The target is a peptidase C45 hydrolase domain-containing protein from leotiomyceta.

Target sequence: MVTEAGIIGKVGLNSKGVGVTLNAIKAEGVDFTRLPCHLALRLALESSSRVDAIGKLGKVGVASACHITIADYTGGTGLECSSMDIAWLNMGDFMESRPDIITHTNHFVHNHKNGLKSMMFMPDSEARLARLRELLAQSGPKPEFERIEEILKDEKGYPTSICRQAKGENTTSTLFSIIMNLRQLKATVIVGRPVDPQGVLELKP

Starting nanobody, numbered sequentially along its chain: QLQLVESGGGLVQAGGSMRLSCAASRNSDHDMVGWHRQAPGKQRELVAKIYFGMTQYADSVKGRFTISRDNTKNTVYLQMNSLKVEDTAVYYCAALDLGRRRNYWGQGTQVTVSS

Backbone model:
Amino acid sequence: MVTEAGIIGKVGLNSKGVGVTLNAIKAEGVDFTRLPCHLALRLALESSSRVDAIGKLGKVGVASACHITIADYTGGTGLECSSMDIAWLNMGDFMESRPDIITHTNHFVHNHKNGLKSMMFMPDSEARLARLRELLAQSGPKPEFERIEEILKDEKGYPTSICRQAKGENTTSTLFSIIMNLRQLKATVIVGRPVDPQGVLELKP
Amino acid sequence: QLQLVESGGGLVQAGGSMRLSCAASRNSDHDMVGWHRQAPGKQRELVAKIYFGMTQYADSVKGRFTISRDNTKNTVYLQMNSLKVEDTAVYYCAALDLGRRRNYWGQGTQVTVSS
């Protein structure tokens, strides 16, 4: 499971092997009849499976813009949420996705109802997604833990690269990176910038 | 095993409406269902897809086509309004069983839009 670490992101892994990541996206609108993004993350983490989580979220909806990746041993699904709708991509989604990889950063890549677009929150978001996909294309279909670590250290486009550094106009840095093994029910947390880690933690649900 | 049967295709004049049906042989409300089309000499393209209450559309049909599901009949519909000659194609229903990661396809139904 490949995930991007950033300043504004939430992650979790439950005892049923459901892993979730949340990426911030800025877009207009809030639908107060639906779940705020942090409650949507909790709902997903309290679910028994990926399909269970998606079913609940699809029925209730999400109040505002974000991206939620949900995975378990059966595969992964990216939910691109807005105040208007939820766009999605499954691993192996007809002819639309790779069979074993889903990637996202901090902007809309799908069409949304009423032509809703994401705003420029992190202007480097598109460049980071393109670089991530380039690195994964060089890695084959199922990169090992060490390759994923190497990708998280990438600094092409410094200082607003995948491995982010506060410098110049950019005020944000990578605070941590997390790699979850859903079969082993463990997460490795790299504290600080992955090129200069302040610590490495191994967590279990 | 999931079987999908499309129906509702035929001849319609430009500006008209038509509804396609995709009947599933078993409960499919946990499956992602999509409508695809293949025009003569072109590659098959996604038209619309539905998963639980979530829907997505191709740009070429947005605002004109609506995908919906009736779980009591195990049927997914594609309502096509304001039809254009360019909508002429064989329309295929497909389902993705996320648990088994397997795609199922129907045999297709012809839609012809005359000027």
């Amino acid at each position: 499971m490949v995930t991007e670490a950033g300043i504004i992101g939430k992650v979790g892994l439950n005892s049923k092997g459901v892993g979730v990541t949340l990426n911030a996206i800025k877009a207009e609108g809030v639908d107060f009849t639906r779940l705020p993004c942090h409650l949507a993350l909790r709902l997903a983490l309290e679910s028994s499976s990926r399909v269970d989580a998606i079913g609940k979220l699809g029925k209730v909806g999400v109040a505002s813009a974000c991206h939620i990746t949900i995975a378990d041993y059966t595969g992964g699904t990216g939910l691109e949420c807005s105040s208007m709708d939820i766009a999605w991509l499954n691993m192996g989604d007809f002819m639309e996705s790779r069979p074993d990889i889903i990637t996202h950063t901090n902007h809309f890549v799908h069409n949304h109802k009423n032509g809703l677009k994401s705003m420029m929150f992190m202007p480097d978001s598109e460049a980071r997604l393109a670089r991530l996909r380039e690195l994964l294309a060089q890695s084959g279909p199922k990169p090992e833990f060490e390759r994923i670590e190497e990708i998280l250290k990438d600094e092409k486009g410094y200082p607003t690269s995948i491995c982010r550094q506060a410098k110049g106009e950019n005020t944000t840095s990578t605070l941590f990176s997390i790699i979850m093994n859903l079969r082993q029910l463990k997460a490795t947390v790299i504290v600080g910038r992955p090129v200069d880690p302040q610590g490495v933690l191994e967590l279990k649900p | 095993q999931l079987q999908l049967v499309e129906s509702g295709g035929g001849l319609v004049q430009a500006g008209g409406s038509m509804r396609l049906s995709c009947a599933a042989s078993r409960n499919s409300d946990h499956d992602m269902v999509g409508w695809h089309r293949q025009a003569p000499g072109k590659q098959r393209e996604l038209v619309a897809k539905i998963y639980f209450g979530m829907t997505q559309y191709a740009d070429s049909v947005k605002g004109r086509f609506t995908i919906s599901r009736d779980n009591t009949k195990n049927t997914v519909y594609l309502q096509m309004n304001s039809l254009k000659v360019e909508d002429t194609a064989v329309y295929y229903c497909a389902a993705l069983d996320l648990g088994r990661r397997r795609n199922y396809w129907g045999q297709g139904t012809q839609v012809t839009v005359s000027s």

All structures here are computed models, and every binding outcome is a prediction drawn from them, not a measurement.

## Step 1: Leu96

With asparagine in place of Leu96, the binder is expected to bind less tightly. This CDR3 leucine lightly brushes the target from Asn90 to Phe94, whereas asparagine makes no lasting contact. The binder's Gln56 also gains a hydrogen bond to target His110 and loses its packing against target Ala87. A nonpolar side chain seems useful even in so loose a fit, and leucine stays.

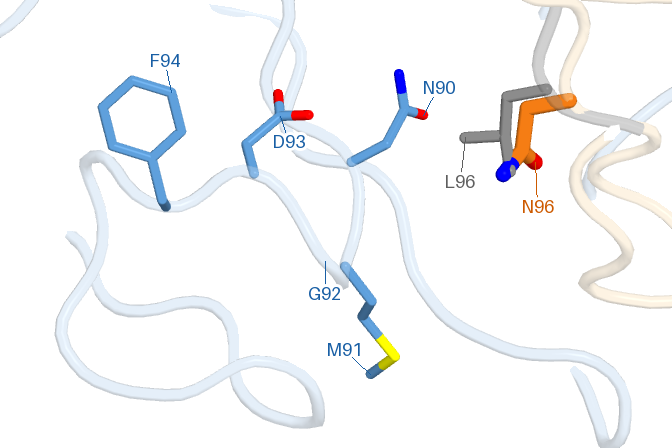
Asparagine (orange) in place of Leu96 (gray), beside target residues Asn90 to Phe94 (blue). Each close-up shows one of several predicted models, with close polar atoms joined by dashes; some don't hold up in repeat predictions, and the text doesn't count them.

## Step 2: Arg101

In the variant with methionine in place of Arg101, the binder's predicted hold on the target is about the same. The CDR3 arginine lies against target Thr74 and hydrogen-bonds to its backbone; methionine rests on target Met91 instead. Binder framework residues Arg44 and Trp105 pick up contacts with target Met95 and Phe94, respectively. The exchange brings no clear benefit, and arginine is kept.

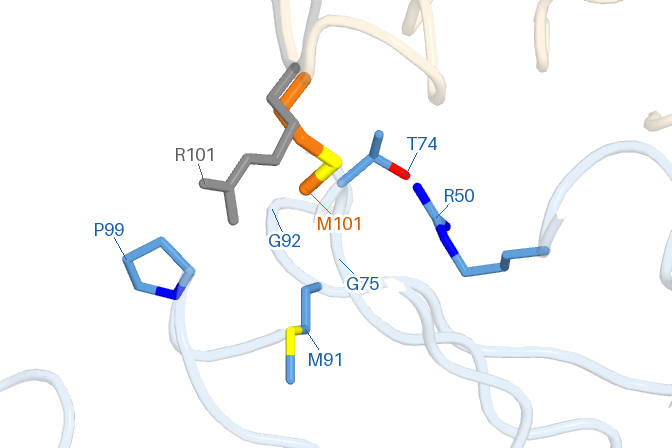
Methionine in place of Arg101, near target Thr74 and Met91.

## Step 3: Phe52

As a variant of the working design, tyrosine in place of Phe52 is predicted to be a weaker binder. The CDR2 phenylalanine lies against Ile54 and Gly55 in a target helix. The added hydroxyl may suit this nonpolar patch poorly, but the variant cannot be placed reliably enough to tell. Phenylalanine stays.

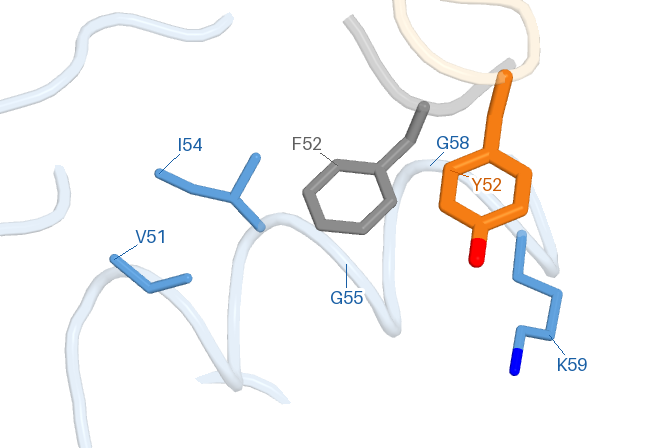
Tyrosine in place of Phe52, near target Val51, Ile54 and Gly55.

## Step 4: Thr55

Glutamate in place of Thr55 probably leaves the binder binding about as tightly, according to the models. Both side chains only graze target Ile86 and Trp88, which may be why this CDR2 position tolerates a charge. Binder Arg44 gains a contact with target Met95 to no evident advantage, and threonine is retained.

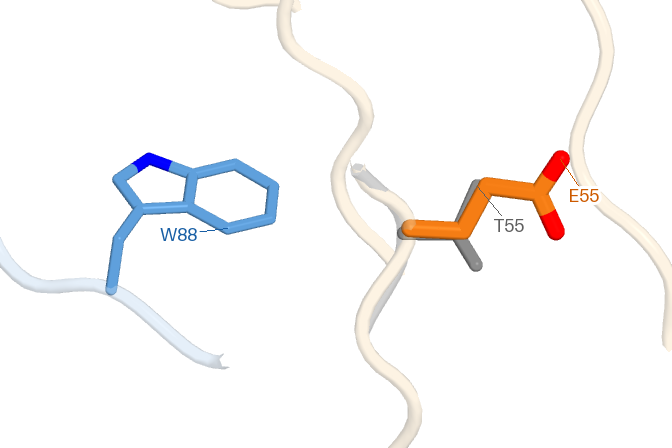
Glutamate in place of Thr55, near target Trp88.

## Step 5: Gln56

In predicted binding, the variant with valine in place of Gln56 is severely impaired. The CDR2 glutamine fits against Ala87 and Trp88 in a target strand and hydrogen-bonds to the Trp88 backbone. Valine is shorter and has no side-chain group able to make that bond. This is a plausible cause, although the variant's position on the target is uncertain. Glutamine stays.

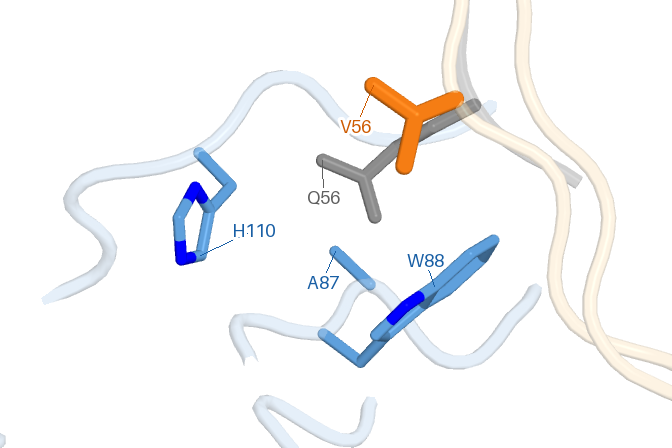
Valine in place of Gln56, with the variant laid onto the earlier design's pose, near target Ala87, Trp88 and His110.

## Step 6: Met54

With valine in place of Met54, predicted affinity is greatly compromised. The CDR2 methionine reaches both Gly58 in the target helix and Ile86 and Trp88 in the strand. The variant yields no dependable arrangement of the complex, but a short side chain that branches next to the backbone may be unable to span the two surfaces. Methionine is kept.

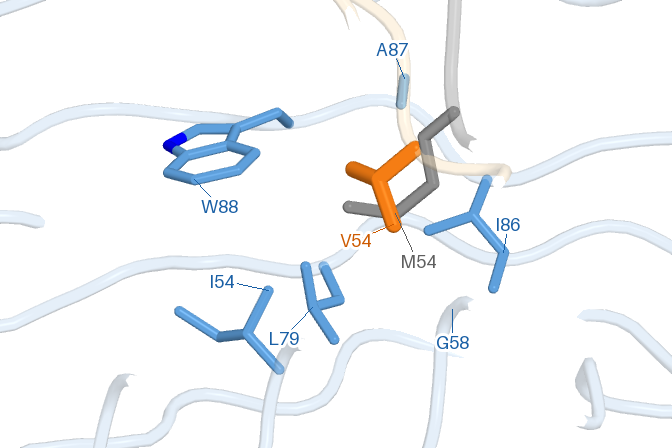
Valine in place of Met54, near target Gly58, Ile86 and Trp88.

## Step 7: Met32

With glutamate in place of Met32, the binder is expected to bind more tightly. The CDR1 methionine rests against target Trp88, Asp93 and Phe94. Glutamate still lies against Trp88 and adds hydrogen bonds to it and to target Asn90, while binder Phe52 gains a contact with target Val51.

These gains apparently outweigh several losses: binder Lys49 gives up its hydrogen bond to the target's Trp88 backbone and its salt bridge with Asp93, and binder Leu98 comes away from target Asn90. Glutamate enters the working design.

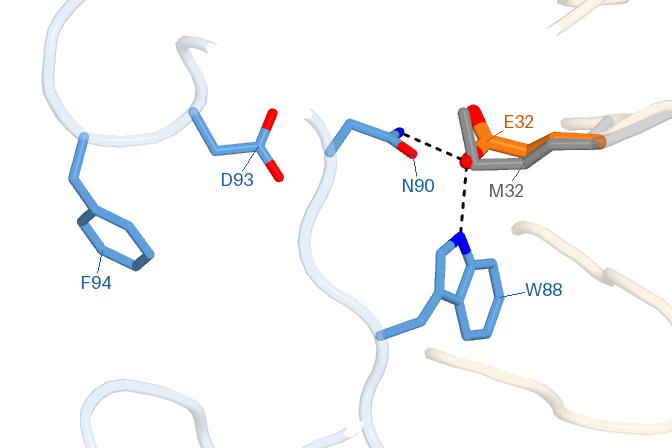
Glutamate in place of Met32, near target Trp88, Asn90, Asp93 and Phe94.

## Step 8: Gly99

In the variant with valine in place of Gly99, the binder's modelled hold on the target is stronger. Glycine only skims target Arg50 and Thr74, whereas valine supplies a side chain that settles against Thr74. The added surface may explain the gain, and valine may also make CDR3 less flexible. The substitution is carried forward alongside Glu32.

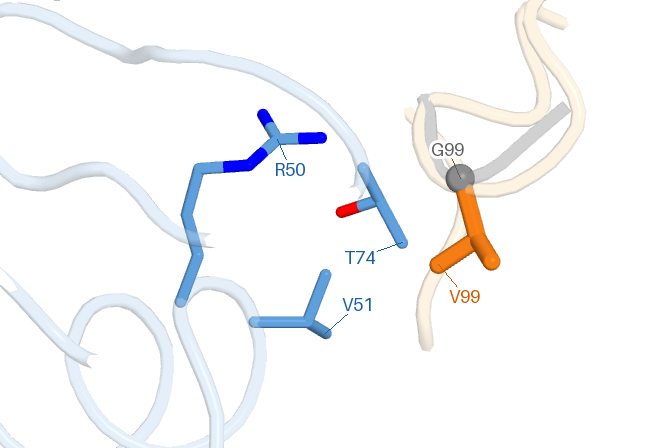
Valine in place of Gly99, near target Arg50, Val51 and Thr74.

## Step 9: Arg101

As a variant of the working design, glutamine in place of Arg101 is predicted to be a roughly equally effective binder. Arginine now rests on target Met91, while glutamine makes only glancing contact with target Arg50, Thr74 and Met91. Together with the earlier methionine variant, this suggests that little depends on a positive charge here. Arginine remains.

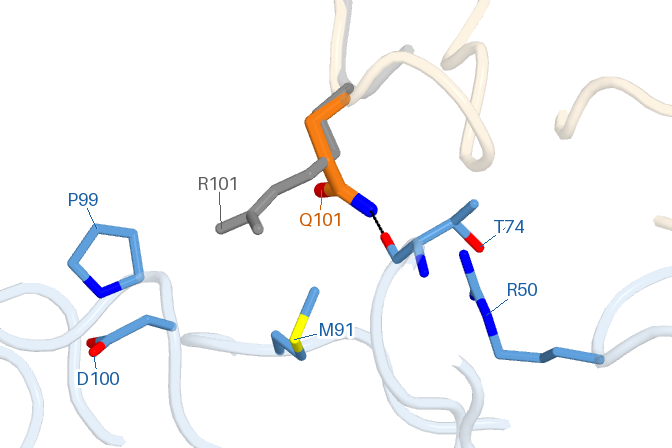
Glutamine in place of Arg101, near target Arg50, Thr74 and Met91.

## Step 10: Met54

Isoleucine in place of Met54 is expected to leave the binder binding far less tightly. Methionine in the working design touches target Gly58, Leu79, Ile86 and Trp88, and isoleucine keeps all but Leu79. So small a change in contacts hardly explains so large a loss. Isoleucine, like valine, branches at the beta carbon, which suggests that the site prefers a flexible, unbranched chain. Methionine stays.

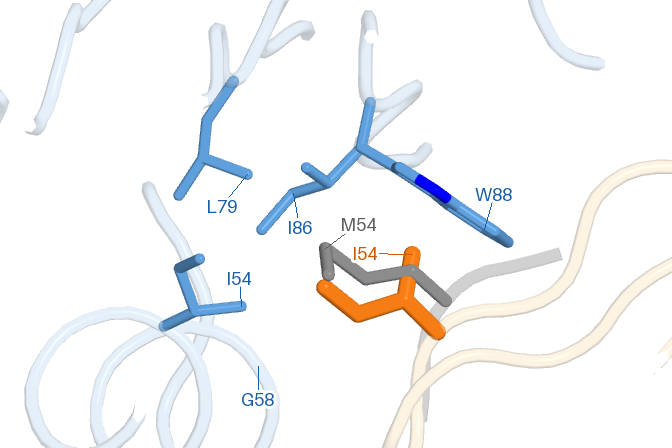
Isoleucine in place of Met54, near target Gly58, Leu79, Ile86 and Trp88.

## Step 11: Tyr51

In predicted binding, the variant with methionine in place of Tyr51 is improved. Both CDR2 side chains lie against target Ile54 and Trp88, so the flexible methionine may simply fit that surface better. Elsewhere, binder His36 settles against target Phe94, and binder Lys49 regains its hydrogen bond to the target's Trp88 backbone.

The gain comes even though binder Glu32 now sits near the like charge of target Asp93 and binder Met54 loses target Leu79, a contact that therefore seems dispensable. Met51 joins the working design.

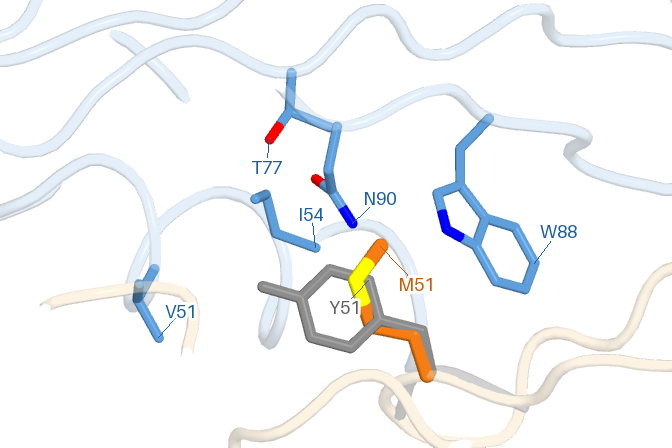
Methionine in place of Tyr51, near target Ile54 and Trp88.

## Step 12: Leu98

With phenylalanine in place of Leu98, computed affinity is compromised. In the working design, this CDR3 leucine touches target Val51 and Asn90, and its backbone hydrogen-bonds to target Arg50. Phenylalanine lies against Arg50 and Val51 but loses both the bond and Asn90.

Binder Arg101 gains a contact with target Thr74, and binder Glu32 moves clear of target Asp93. However, binder His36 leaves target Phe94, and the salt bridge from binder Lys49 to Asp93, which had re-formed, breaks. The bulky ring may displace the loop and disturb the wider fit. Leucine is kept.

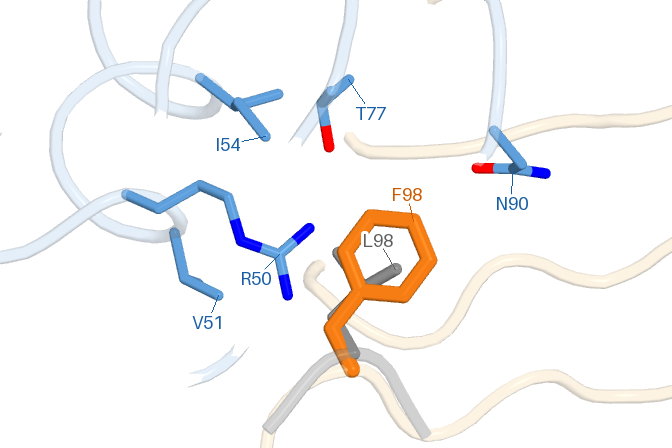
Phenylalanine in place of Leu98, near target Arg50, Val51 and Asn90.

## Step 13: Ile50

With leucine in place of Ile50, the binder is expected to bind about as tightly. Either isomer makes only faint contact with target Trp88, so the branching of this CDR2 side chain appears to matter little. Isoleucine stays.

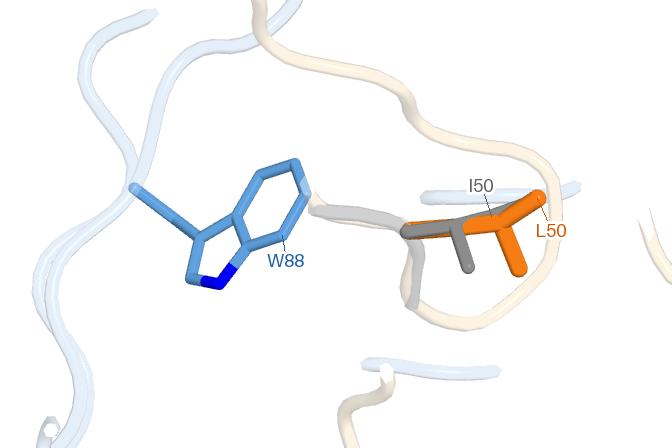
Leucine in place of Ile50, near target Trp88.

## Step 14: Lys49

In the variant with glutamate in place of Lys49, the binder's predicted hold on the target is weaker. The CDR2 lysine lies along target Trp88, hydrogen-bonds to its backbone and forms a salt bridge with target Asp93. Glutamate keeps only the packing, as expected of a carboxylate that can neither donate the bond nor pair with an acid.

Binder His36 and Gln56 also lose target Phe94 and Ala87, respectively, and the separation of binder Glu32 from target Asp93 evidently does not compensate. Lysine is retained.

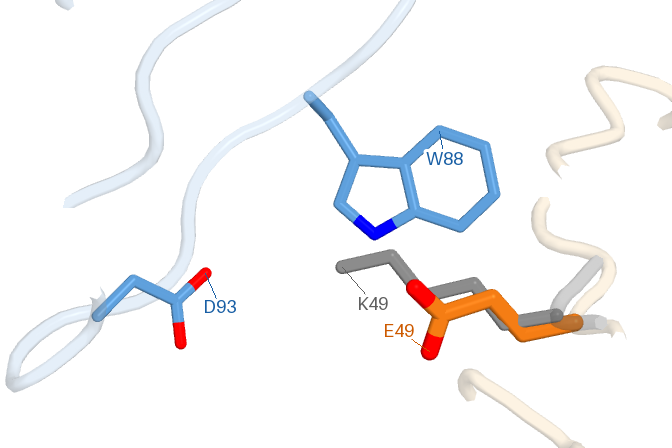
Glutamate in place of Lys49, near target Trp88 and Asp93.

## Step 15: Leu98

As a variant of the working design, valine in place of Leu98 is predicted to be about as effective a binder. Valine loses target Val51 but keeps the backbone hydrogen bond to Arg50 and the contact with Asn90. Binder Arg101 comes near the like charge of target Lys142 without evident cost. Comparison with phenylalanine suggests that the retained interactions matter more than reaching Val51. Leucine remains.

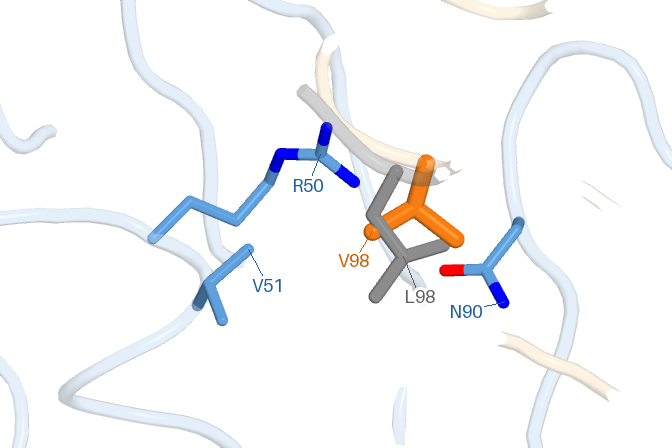
Valine in place of Leu98, near target Arg50, Val51 and Asn90.

## The final design and the target's preferences

The best design overall carries glutamate in place of Met32, methionine in place of Tyr51 and valine in place of Gly99. It is predicted to bind far better than the starting nanobody, and its interface is modelled with confidence.

Final sequence: QLQLVESGGGLVQAGGSMRLSCAASRNSDHDEVGWHRQAPGKQRELVAKIMFGMTQYADSVKGRFTISRDNTKNTVYLQMNSLKVEDTAVYYCAALDLVRRRNYWGQGTQVTVSS

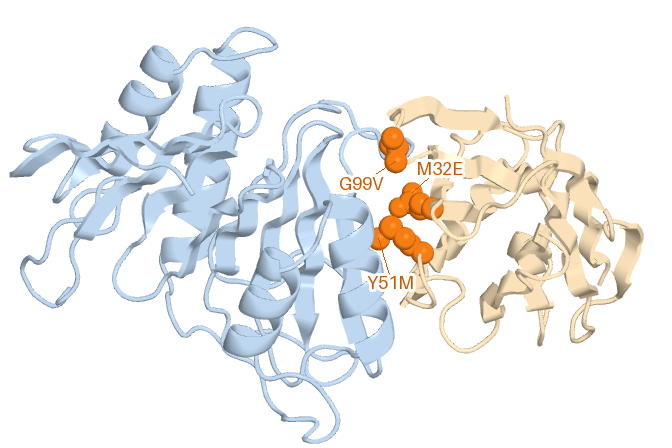
The whole final complex, with the target pale blue, the binder pale orange and the side chains that differ from the start as orange spheres.

The predictions favor a binder that surrounds target Trp88 and covers the neighboring helix, chiefly through CDR2. For packing, they favor methionine at binder positions 51 and 54 and phenylalanine at 52. For polar contacts, they favor binder Gln56 and Lys49 bonding to the Trp88 backbone, with the lysine also pairing with target Asp93, and binder Glu32 bonding to target Trp88 and Asn90.

In CDR3, modest aliphatic side chains fare well: leucine at 96 beside target Phe94, leucine or valine at 98 with its backbone bonded to target Arg50, and valine at 99, although its contact with target Thr74 is not prominent in the final model. Binder positions 50, 55 and 101 tolerate the substitutions tried.

The models argue most strongly against beta-branched residues at binder position 54 and valine at 56. They also disfavor an acid at 49, tyrosine at 52, asparagine at 96 and a bulky aromatic ring at 98.